# Optimizing a nanobody against the RelE/StbE toxin, substitution by substitution

The surface covered here is a strongly charged one: a basic edge strand of the target lying beside a helix that carries several acidic residues, with a few aromatic side chains further along. The target is the mRNA interferase RelE/StbE from *Desulfovibrio*, a member of a toxin family known for cutting messenger RNA. The binder is a nanobody (VHH). Every structure was modelled and every effect on binding was predicted from those modelled interfaces; nothing was measured.

Target sequence: MLKRRVTKDADKAIDKMPDKQFCQIYDAMEALRVNPEPEDSKELISNIRPKRRRKDIGEYRIIYWYDDECLYIDVIGKRNDKEVYKQAKRKGII

Starting nanobody: QVQLQESGGGLVQPGGSLRLSCAASGTTFSLFDMGWYRQAPGKERELVASIISGKLTKYAESVEGRFTISRDNVKNTLYLQMNSLKPEDTAMYYCRDEFDGSWGQGTQVTVSS

Predicted structure:
């Protein structure tokens, strides 16, 4: 099972979530620690390394990557909101 | 590697209060999974309070209702508010980053009349 690091931006997004959505995101993060490439995840198209993946949970999208030891949660935001895209660009991961 | 420094310990009378701080440096990640531990002389280090997944808090039974863990990610600081202190709370208090197991150097709390 992978360890977990969360960026401050992703933590802020989690902090703002209602309890139902937090439980869904918590469960998704725990599942990603066991299997970081579930069938419903997708690799992002980018020249930036390491390659990031996305996983959608309800109205939210998690942008993440992983190595042999750790799951890294870079951005969490609403799937249809430009905010996830803006954050990813600011972080240089796309 | 996270570097942790505790402060705010001291000598206090029973029934008094103290607020411990743990300043974190050397990381750009969130203080997402963090804990306070304590060790009295001759005893094993024990968990006092933790924050898990940024939101979930847990407390040792002996301190529940008296101690409150909190954090400020802007200041990169973890806090422990300790109220209604008892002589049995006397110990060296340590903060820990639960991700990589890093410890602070500790701050002494002594509760004595």

Numbering runs sequentially along each chain, so it won't match the usual antibody schemes. On the target, the strand residues were Lys3, Arg4, Arg5 and Val6, with Tyr72 alongside. The acidic helix supplied Asp11, Asp15 and Asp19, plus Ile14, and Phe22, Tyr26 and Met29 added greasy and aromatic surface.

In the starting model, CDR1 of the nanobody lay along the strand. Its Phe29 covered target Arg5 to Thr7 and Tyr72, its Ser30 bonded to Val6 and Asp11, and its Asp33 paired with Arg4. CDR2 reached the helix through Lys55, and CDR3 offered Asp97 and Asp100 to Arg5. The framework residue Arg71 formed a salt bridge with Asp11.

Each variant below was built on the template, meaning the best design up to that point.

## 1. Phe29→Tyr, Ser53→Gly and Phe99→Asn

Together, these substitutions in CDR1, CDR2 and CDR3 were predicted to improve binding by a wide margin. Tyr29 kept the contacts of Phe29, against target Arg5, Val6, Thr7 and Tyr72. Ser53 had hydrogen-bonded to Arg4 and touched Phe22 and Tyr26, whereas Gly53 made only marginal contact. Phe99 had rested on Lys3 and Arg4; Asn99 stayed on Arg4 and added a side-chain hydrogen bond to its backbone. A polar side chain plausibly suits that charged strand better than a greasy ring, but the three changes came together, so none can claim the credit. All three were carried forward.

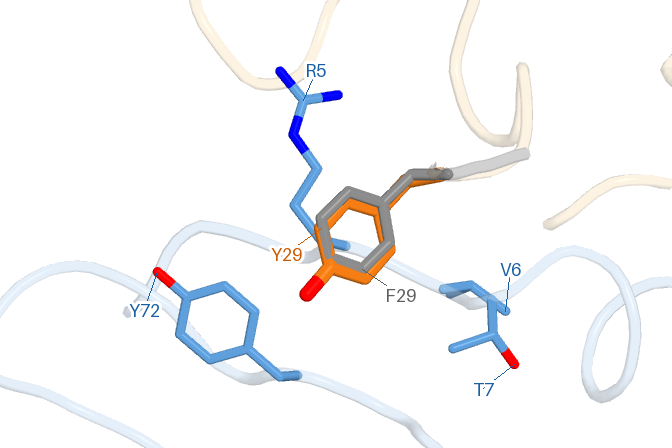
Close-up of Phe29→Tyr in the binder, with the old side chain in gray, the new one in orange and target residues Arg5, Val6, Thr7 and Tyr72 in blue. In every panel, a dashed line is a polar contact in that particular model; the text counts only contacts that most of the models share.

## 2. Gly54→Asp

The Gly54→Asp variant was likely to bind the target more avidly than the template, by the model's prediction. In CDR2, Gly54 had hardly met the target, grazing Asp11 at most. Asp54 settled against target Asp15, and its backbone hydrogen-bonded to that residue. This put two negative charges near each other, which is normally unfavorable, so the acid itself is not an obvious asset. The modelled gain may owe more to the backbone bond and to shifts elsewhere: binder Phe32 and Asp33 both engaged Tyr26, and Ile52 reached Phe22. Some contacts were lost in exchange, including a hydrogen bond from Lys55 to the backbone of Ile14. Asp54 joined the template.

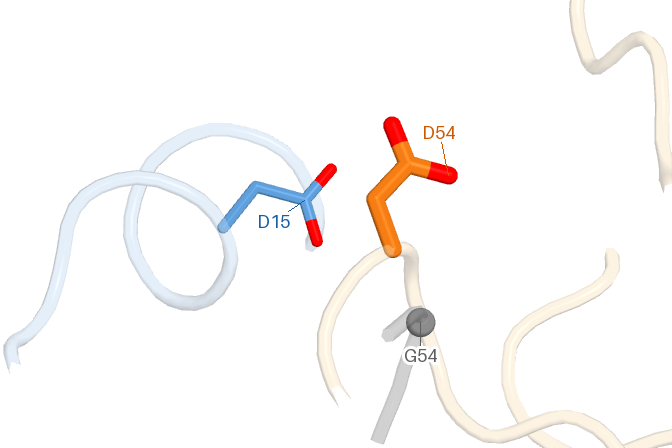
Close-up of Gly54→Asp in the binder beside target residue Asp15, with the old binder laid onto the new pose.

## 3. Lys55→Leu

Predicted binding verdict for Lys55→Leu in the binder: worsened. Lys55, in CDR2, was one of the template's busiest residues. It formed a salt bridge with target Asp19, hydrogen-bonded to the backbone of Met17, and lay against Ile14, Asp15 and Phe22. Leu55 kept only the contacts with Asp19 and Phe22. The likely reason is charge: leucine can cover a greasy patch, but it cannot pair with an aspartate. The template kept Lys55.

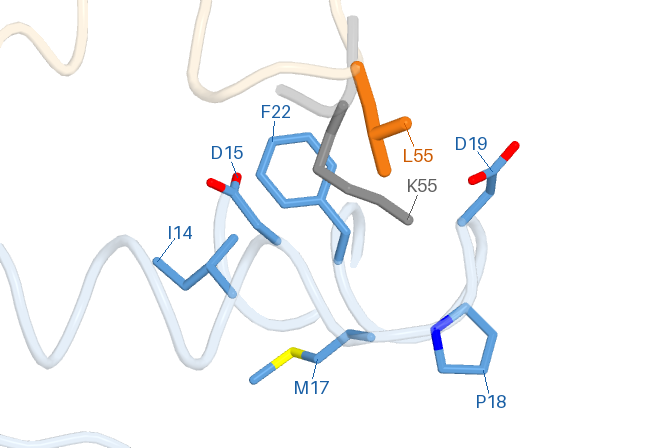
Close-up of Lys55→Leu in the binder, with target residues Ile14, Asp15, Met17, Pro18, Asp19 and Phe22.

## 4. Asp97→Tyr

Applied to the template, Asp97→Tyr was predicted to disfavor binding. This CDR3 position had paired with target Arg5 in the starting model, but in the current template it held no lasting contact, and Tyr97 found none either. The only other recorded change was that Lys55 no longer rested on Ile14. That is thin evidence, and the contacts don't really explain the drop. One possibility is that an acid near a basic strand helps through its charge without touching anything steadily. Asp97 stayed.

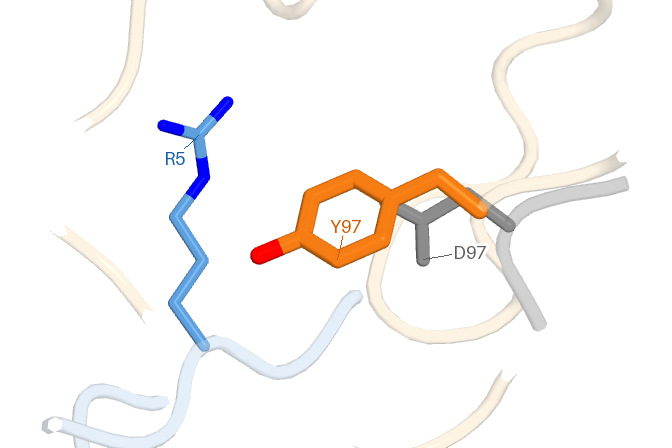
Close-up of Asp97→Tyr in the binder, with target residue Arg5.

## 5. Asn99→Thr

Asn99→Thr was predicted to impair binding. In the template, Asn99 of CDR3 was tied to target Arg4 twice over, by a backbone-to-backbone hydrogen bond and by one from its side chain, while also lying against that residue. Thr99 still touched Arg4 and its side chain bonded to the Arg4 backbone, but the backbone-to-backbone bond was gone. Threonine is polar too, so polarity alone doesn't seem to be enough here; the loss of that pairing is the likelier cause. The template kept Asn99.

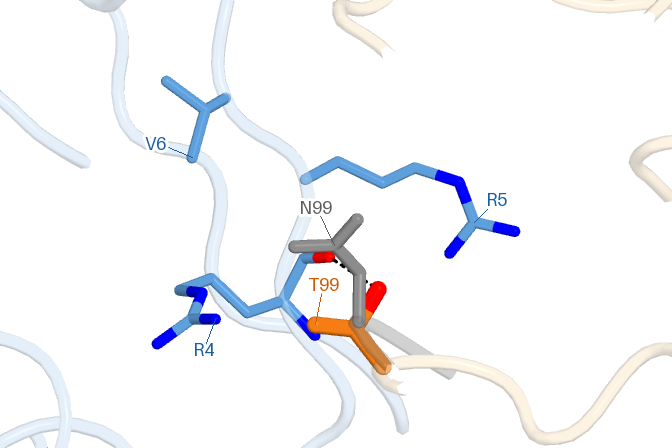
Close-up of Asn99→Thr in the binder, with target residues Arg4, Arg5 and Val6.

## 6. Asn99→Trp

The Asn99→Trp variant was likely, on the prediction, to bind the target much less avidly than the template. Trp99 spread over more of the strand than Asn99 had, covering Lys3, Arg4 and Arg5, yet both hydrogen bonds to Arg4 disappeared. Changes also showed up away from CDR3: Phe32 and Asp33 lost their contacts with Tyr26, and Ile52 lost Phe22. A large ring probably gained surface at the expense of the way the rest of the nanobody sat. Asn99 was retained.

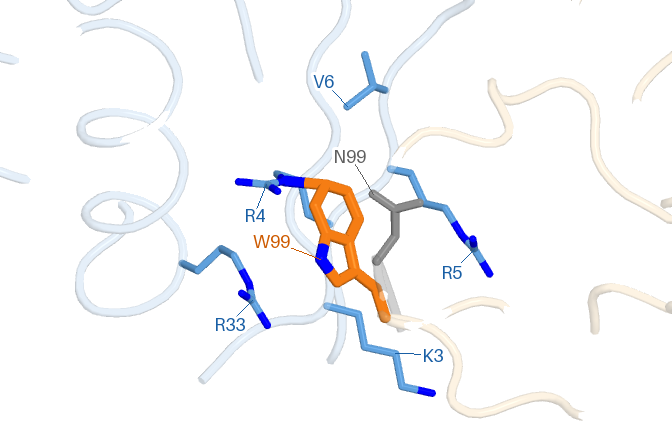
Close-up of Asn99→Trp in the binder, with target residues Lys3, Arg4, Arg5, Val6 and Arg33.

## 7. Gly53→Arg

Predicted binding verdict for Gly53→Arg in the binder: worsened. On paper, a positive charge in CDR2 facing an acidic helix looks sensible. Gly53 had only skimmed Asp11 and Asp15, and Arg53 did lie against Asp15, but no salt bridge formed. Meanwhile Asp54 lost its packing against Asp15, and Lys55 lost Ile14 and Phe22. The long side chain seems to have displaced neighbors that were already making good contacts. Gly53 stayed in place.

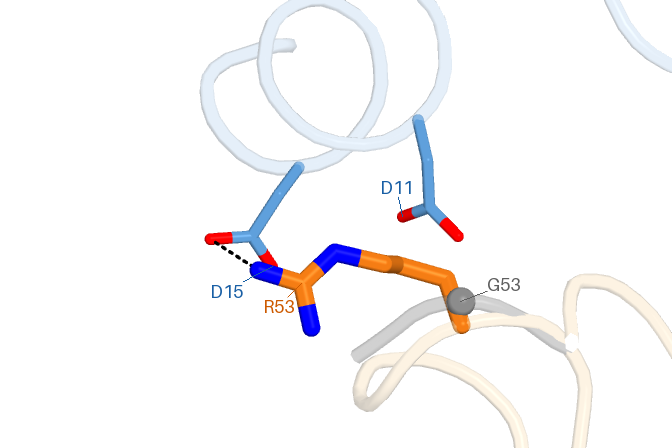
Close-up of Gly53→Arg in the binder, with target residues Asp11 and Asp15.

## 8. Tyr29→Arg, Asp54→Lys and Asp97→Ser

Applied to the template, this trio was predicted to disfavor binding strongly. Arg29 kept every contact of Tyr29 and even added a salt bridge with target Asp74 and a hydrogen bond to the backbone of Ile73. Lys54 kept the backbone bond to Asp15 while removing the clash of like charges. Ser97, like Asp97, held nothing steadily. The recorded losses lay elsewhere: Asp33 let go of Tyr26, Lys55 of Ile14, and framework Arg71 of its salt bridge with Asp15. Those may contribute, but the contacts don't account for so large a drop, nor do they show which substitution mattered most. None was kept.

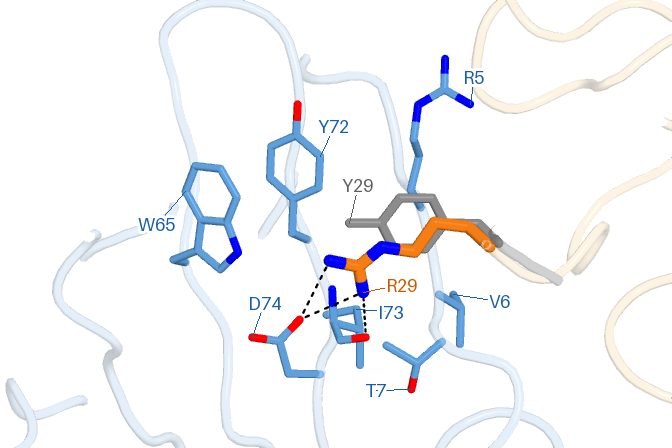
Close-up of Tyr29→Arg in the binder, with target residues Arg5, Val6, Thr7, Trp65, Tyr72, Ile73 and Asp74.

## 9. Tyr29→Gln, Gly53→Asn and Asn99→Asp

This combination was predicted to impair binding, despite several new polar contacts. Gln29 hydrogen-bonded to the backbone of Thr7 but lost Tyr72. Asn53 bonded to Asp11 and lay against Ile14 and Asp15. Asp99 kept the backbone pairing with Arg4 and added salt bridges to Arg4 and Arg33. Against that, Asp54 lost both its backbone bond to Asp15 and its packing there, and Asp33 lost Tyr26. The new contacts evidently didn't make up for the losses in the prediction, though the blame can't be divided among the three. The template was unchanged.

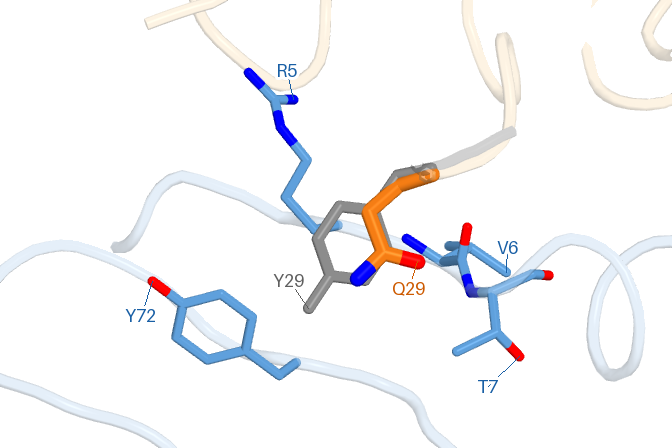
Close-up of Tyr29→Gln in the binder, with target residues Arg5, Val6, Thr7 and Tyr72.

## 10. Tyr29→His, Ser30→Arg and Asp97→Tyr

The variant with these three substitutions was likely, on the prediction, to bind the target much less avidly than the template. The modelling could not settle on a trustworthy placement for it, so there are no new contacts to interpret. What was at stake is clearer: Tyr29 covered Arg5 to Thr7 and Tyr72, while Ser30 paired with the Val6 backbone and bonded to Asp11. Two neighboring CDR1 residues changed at once, and Arg30 may have put unwelcome positive charge beside a basic strand. All three substitutions were dropped.

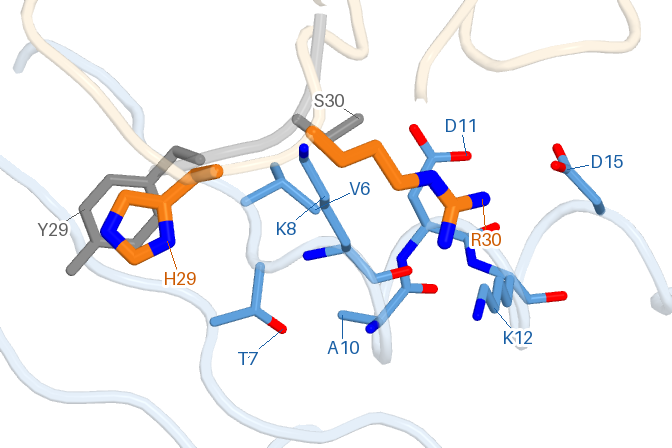
Close-up of Ser30→Arg and Tyr29→His, with the variant laid onto the earlier design's pose and target residues Val6, Thr7, Lys8, Ala10, Asp11, Lys12 and Asp15 drawn.

## 11. Gly53→Glu, Asn99→Val and Asp100→Asn

Predicted binding verdict for these three substitutions in the binder: much worsened. Two of them sat in CDR3. Val99 shifted to Lys3 and Arg5 and lost both hydrogen bonds to Arg4. Asp100 had formed a salt bridge with Arg5, and Asn100 scarcely reached it. In CDR2, Glu53 made no more than glancing contact with Arg4, and Asp54 came away from Asp15. Losing a negative charge opposite an arginine is a plausible part of the damage, but the shares can't be separated. The template stood.

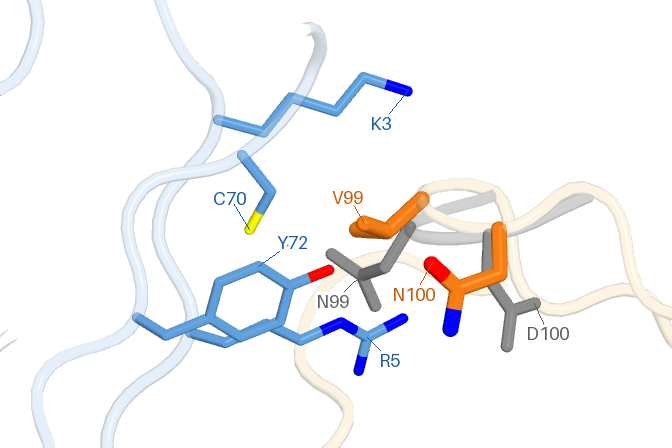
Close-up of Asn99→Val and Asp100→Asn in the binder, with the old binder laid onto the new pose and target residues Lys3, Arg5, Cys70 and Tyr72 drawn.

## 12. Ser30→Phe

Applied to the template, Ser30→Phe was predicted to disfavor binding strongly. Phe30 kept the backbone pairing with Val6 and still lay against Lys8 and Asp11, but the side-chain hydrogen bond to Asp11 was gone, since a phenyl ring cannot make one. Framework residues Asn73 and Asn76 also lost their hydrogen bonds to Lys8. The bulkier ring probably fits poorly in a spot suited to a small polar residue. Ser30 remained.

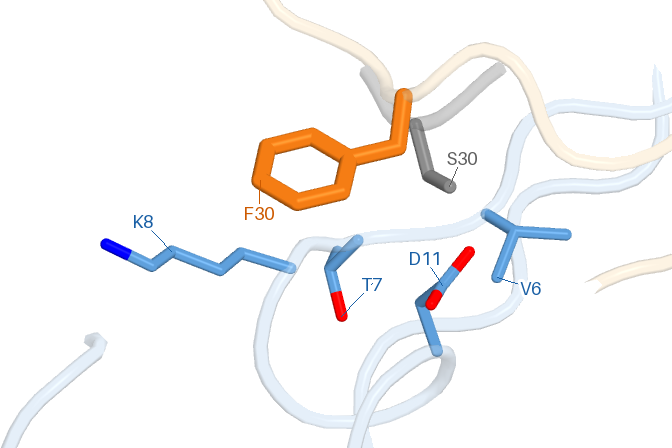
Close-up of Ser30→Phe in the binder, with target residues Val6, Thr7, Lys8 and Asp11.

## 13. Asp33→Glu

Asp33→Glu was predicted to improve binding. Asp33, in CDR1, had formed a salt bridge with target Arg4 and a hydrogen bond to Tyr26. Glu33 kept both and also lay against Tyr26, though it no longer packed along Arg4. The charge was unchanged and the side chain only slightly longer, so the extra reach toward Tyr26 is the likely benefit. Glu33 entered the template.

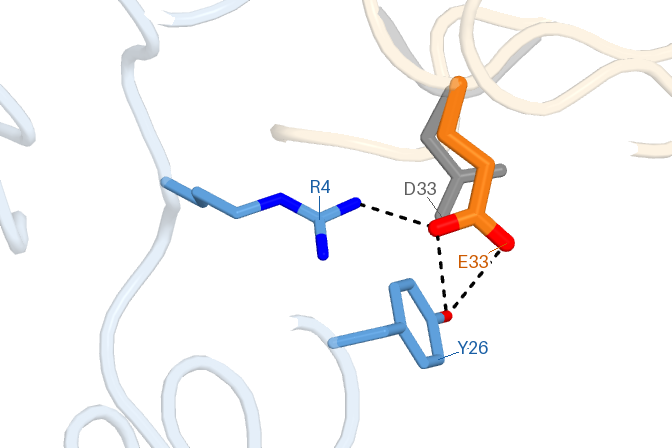
Close-up of Asp33→Glu in the binder, with target residues Arg4 and Tyr26.

## 14. Tyr29→Leu

The Tyr29→Leu variant was likely, on the prediction, to bind the target less avidly than the template. Leu29 still rested on Arg5 and Thr7 but lost Val6 and Tyr72, and the neighboring Ser30 lost its side-chain bond to the Val6 backbone. Leucine is greasy but smaller than tyrosine and not aromatic, so it probably covers this stretch less completely. Tyr29 was kept.

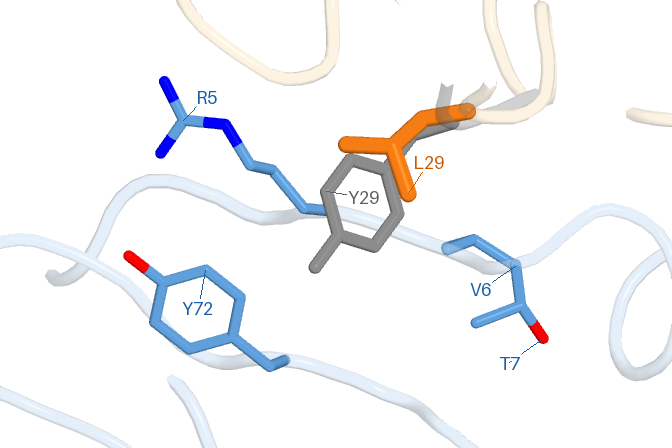
Close-up of Tyr29→Leu in the binder, with target residues Arg5, Val6, Thr7 and Tyr72.

## 15. Asn99→Asp

Predicted binding verdict for Asn99→Asp in the binder: steady. Asp99 preserved the backbone pairing with Arg4 and exchanged the side-chain hydrogen bond for a salt bridge to the same residue. At the same time, binder Glu33 ended up near target Glu30, a mild repulsion that may offset the gain. This also suggests that Asp99 was not the main problem in the earlier combination, although the template had changed since then. With no clear advantage, the substitution was not adopted and Asn99 stayed.

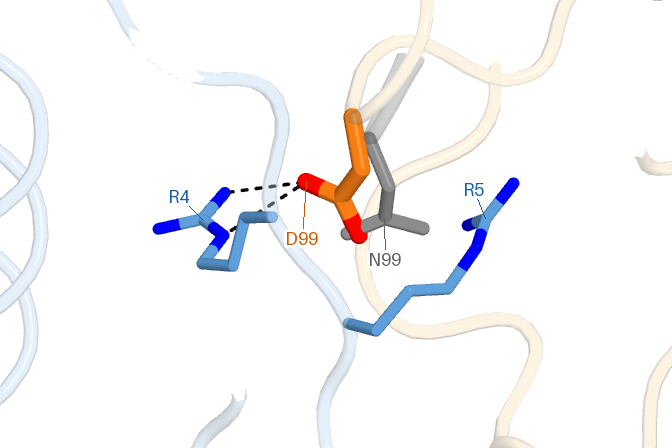
Close-up of Asn99→Asp in the binder, with target residues Arg4 and Arg5.

## 16. Tyr29→Met, Asp54→Trp and Asp100→Ser

Applied to the template, this combination was predicted to disfavor binding strongly. Met29 kept Arg5, Val6 and Thr7 but lost Tyr72. Trp54 still lay against Asp15, without the backbone hydrogen bond. Ser100 only brushed Lys3 and Arg5, where Asp100 had made a salt bridge with Arg5. The missing charge pair is a reasonable suspect, but three contact points weakened together. None of the substitutions was adopted.

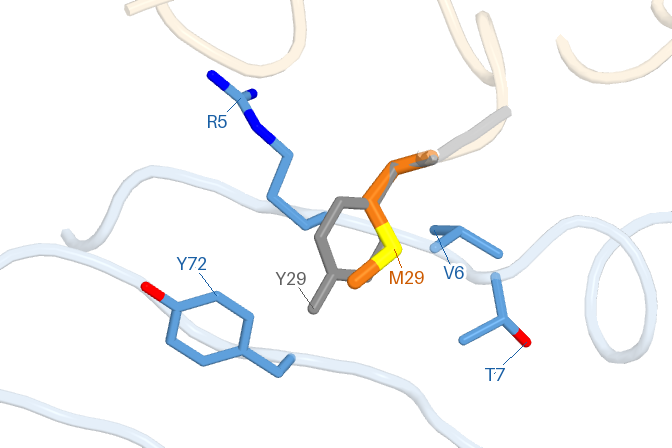
Close-up of Tyr29→Met in the binder, with target residues Arg5, Val6, Thr7 and Tyr72.

## The final design

The best design overall was the template from variant 13, predicted to bind far better than the start. It carries Phe29→Tyr, Asp33→Glu, Ser53→Gly, Gly54→Asp and Phe99→Asn.

Final nanobody: QVQLQESGGGLVQPGGSLRLSCAASGTTYSLFEMGWYRQAPGKERELVASIIGDKLTKYAESVEGRFTISRDNVKNTLYLQMNSLKPEDTAMYYCRDENDGSWGQGTQVTVSS

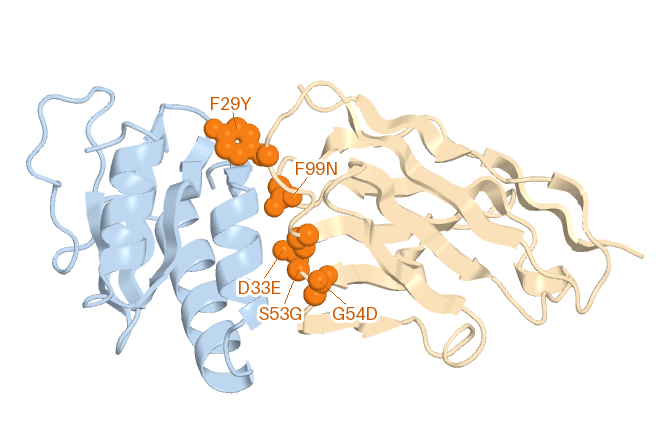
The whole final complex, with the target in pale blue, the binder in pale orange and the side chains that differ from the start shown as orange spheres.

## What this target wants from a binder

The predictions favor matching charge to each half of the surface. Against the basic strand, they favor acids: Glu33 on Arg4 and Asp100 on Arg5. Both losses of Asp100 came in combinations, so its importance is likely rather than proven. Asp97 is also worth keeping, since Tyr alone did worse there, even without a visible contact to explain it. Against the acidic helix, they favor the positive charge of Lys55, which Leu could not replace.

Position 29 favors a broad aromatic. Leu fell short on its own, and Arg, Gln, His and Met appeared only in losing combinations; whether Tyr beats Phe was never isolated. Position 30 favors small, polar Ser over bulky Phe. Position 99 favors a residue that keeps the backbone pairing with Arg4: Asn and Asp looked equivalent, Thr was worse and Trp much worse.

In CDR2, position 53 favors Gly, with Arg the only replacement tested alone. Position 54 favors Asp over Gly, despite its closeness to Asp15; Lys and Trp failed there only in company.

The things to avoid are large side chains at 30, 53 and 99, and new contacts bought by disturbing old ones. Several losing variants gained contacts, so a longer contact list was no guarantee of a better prediction.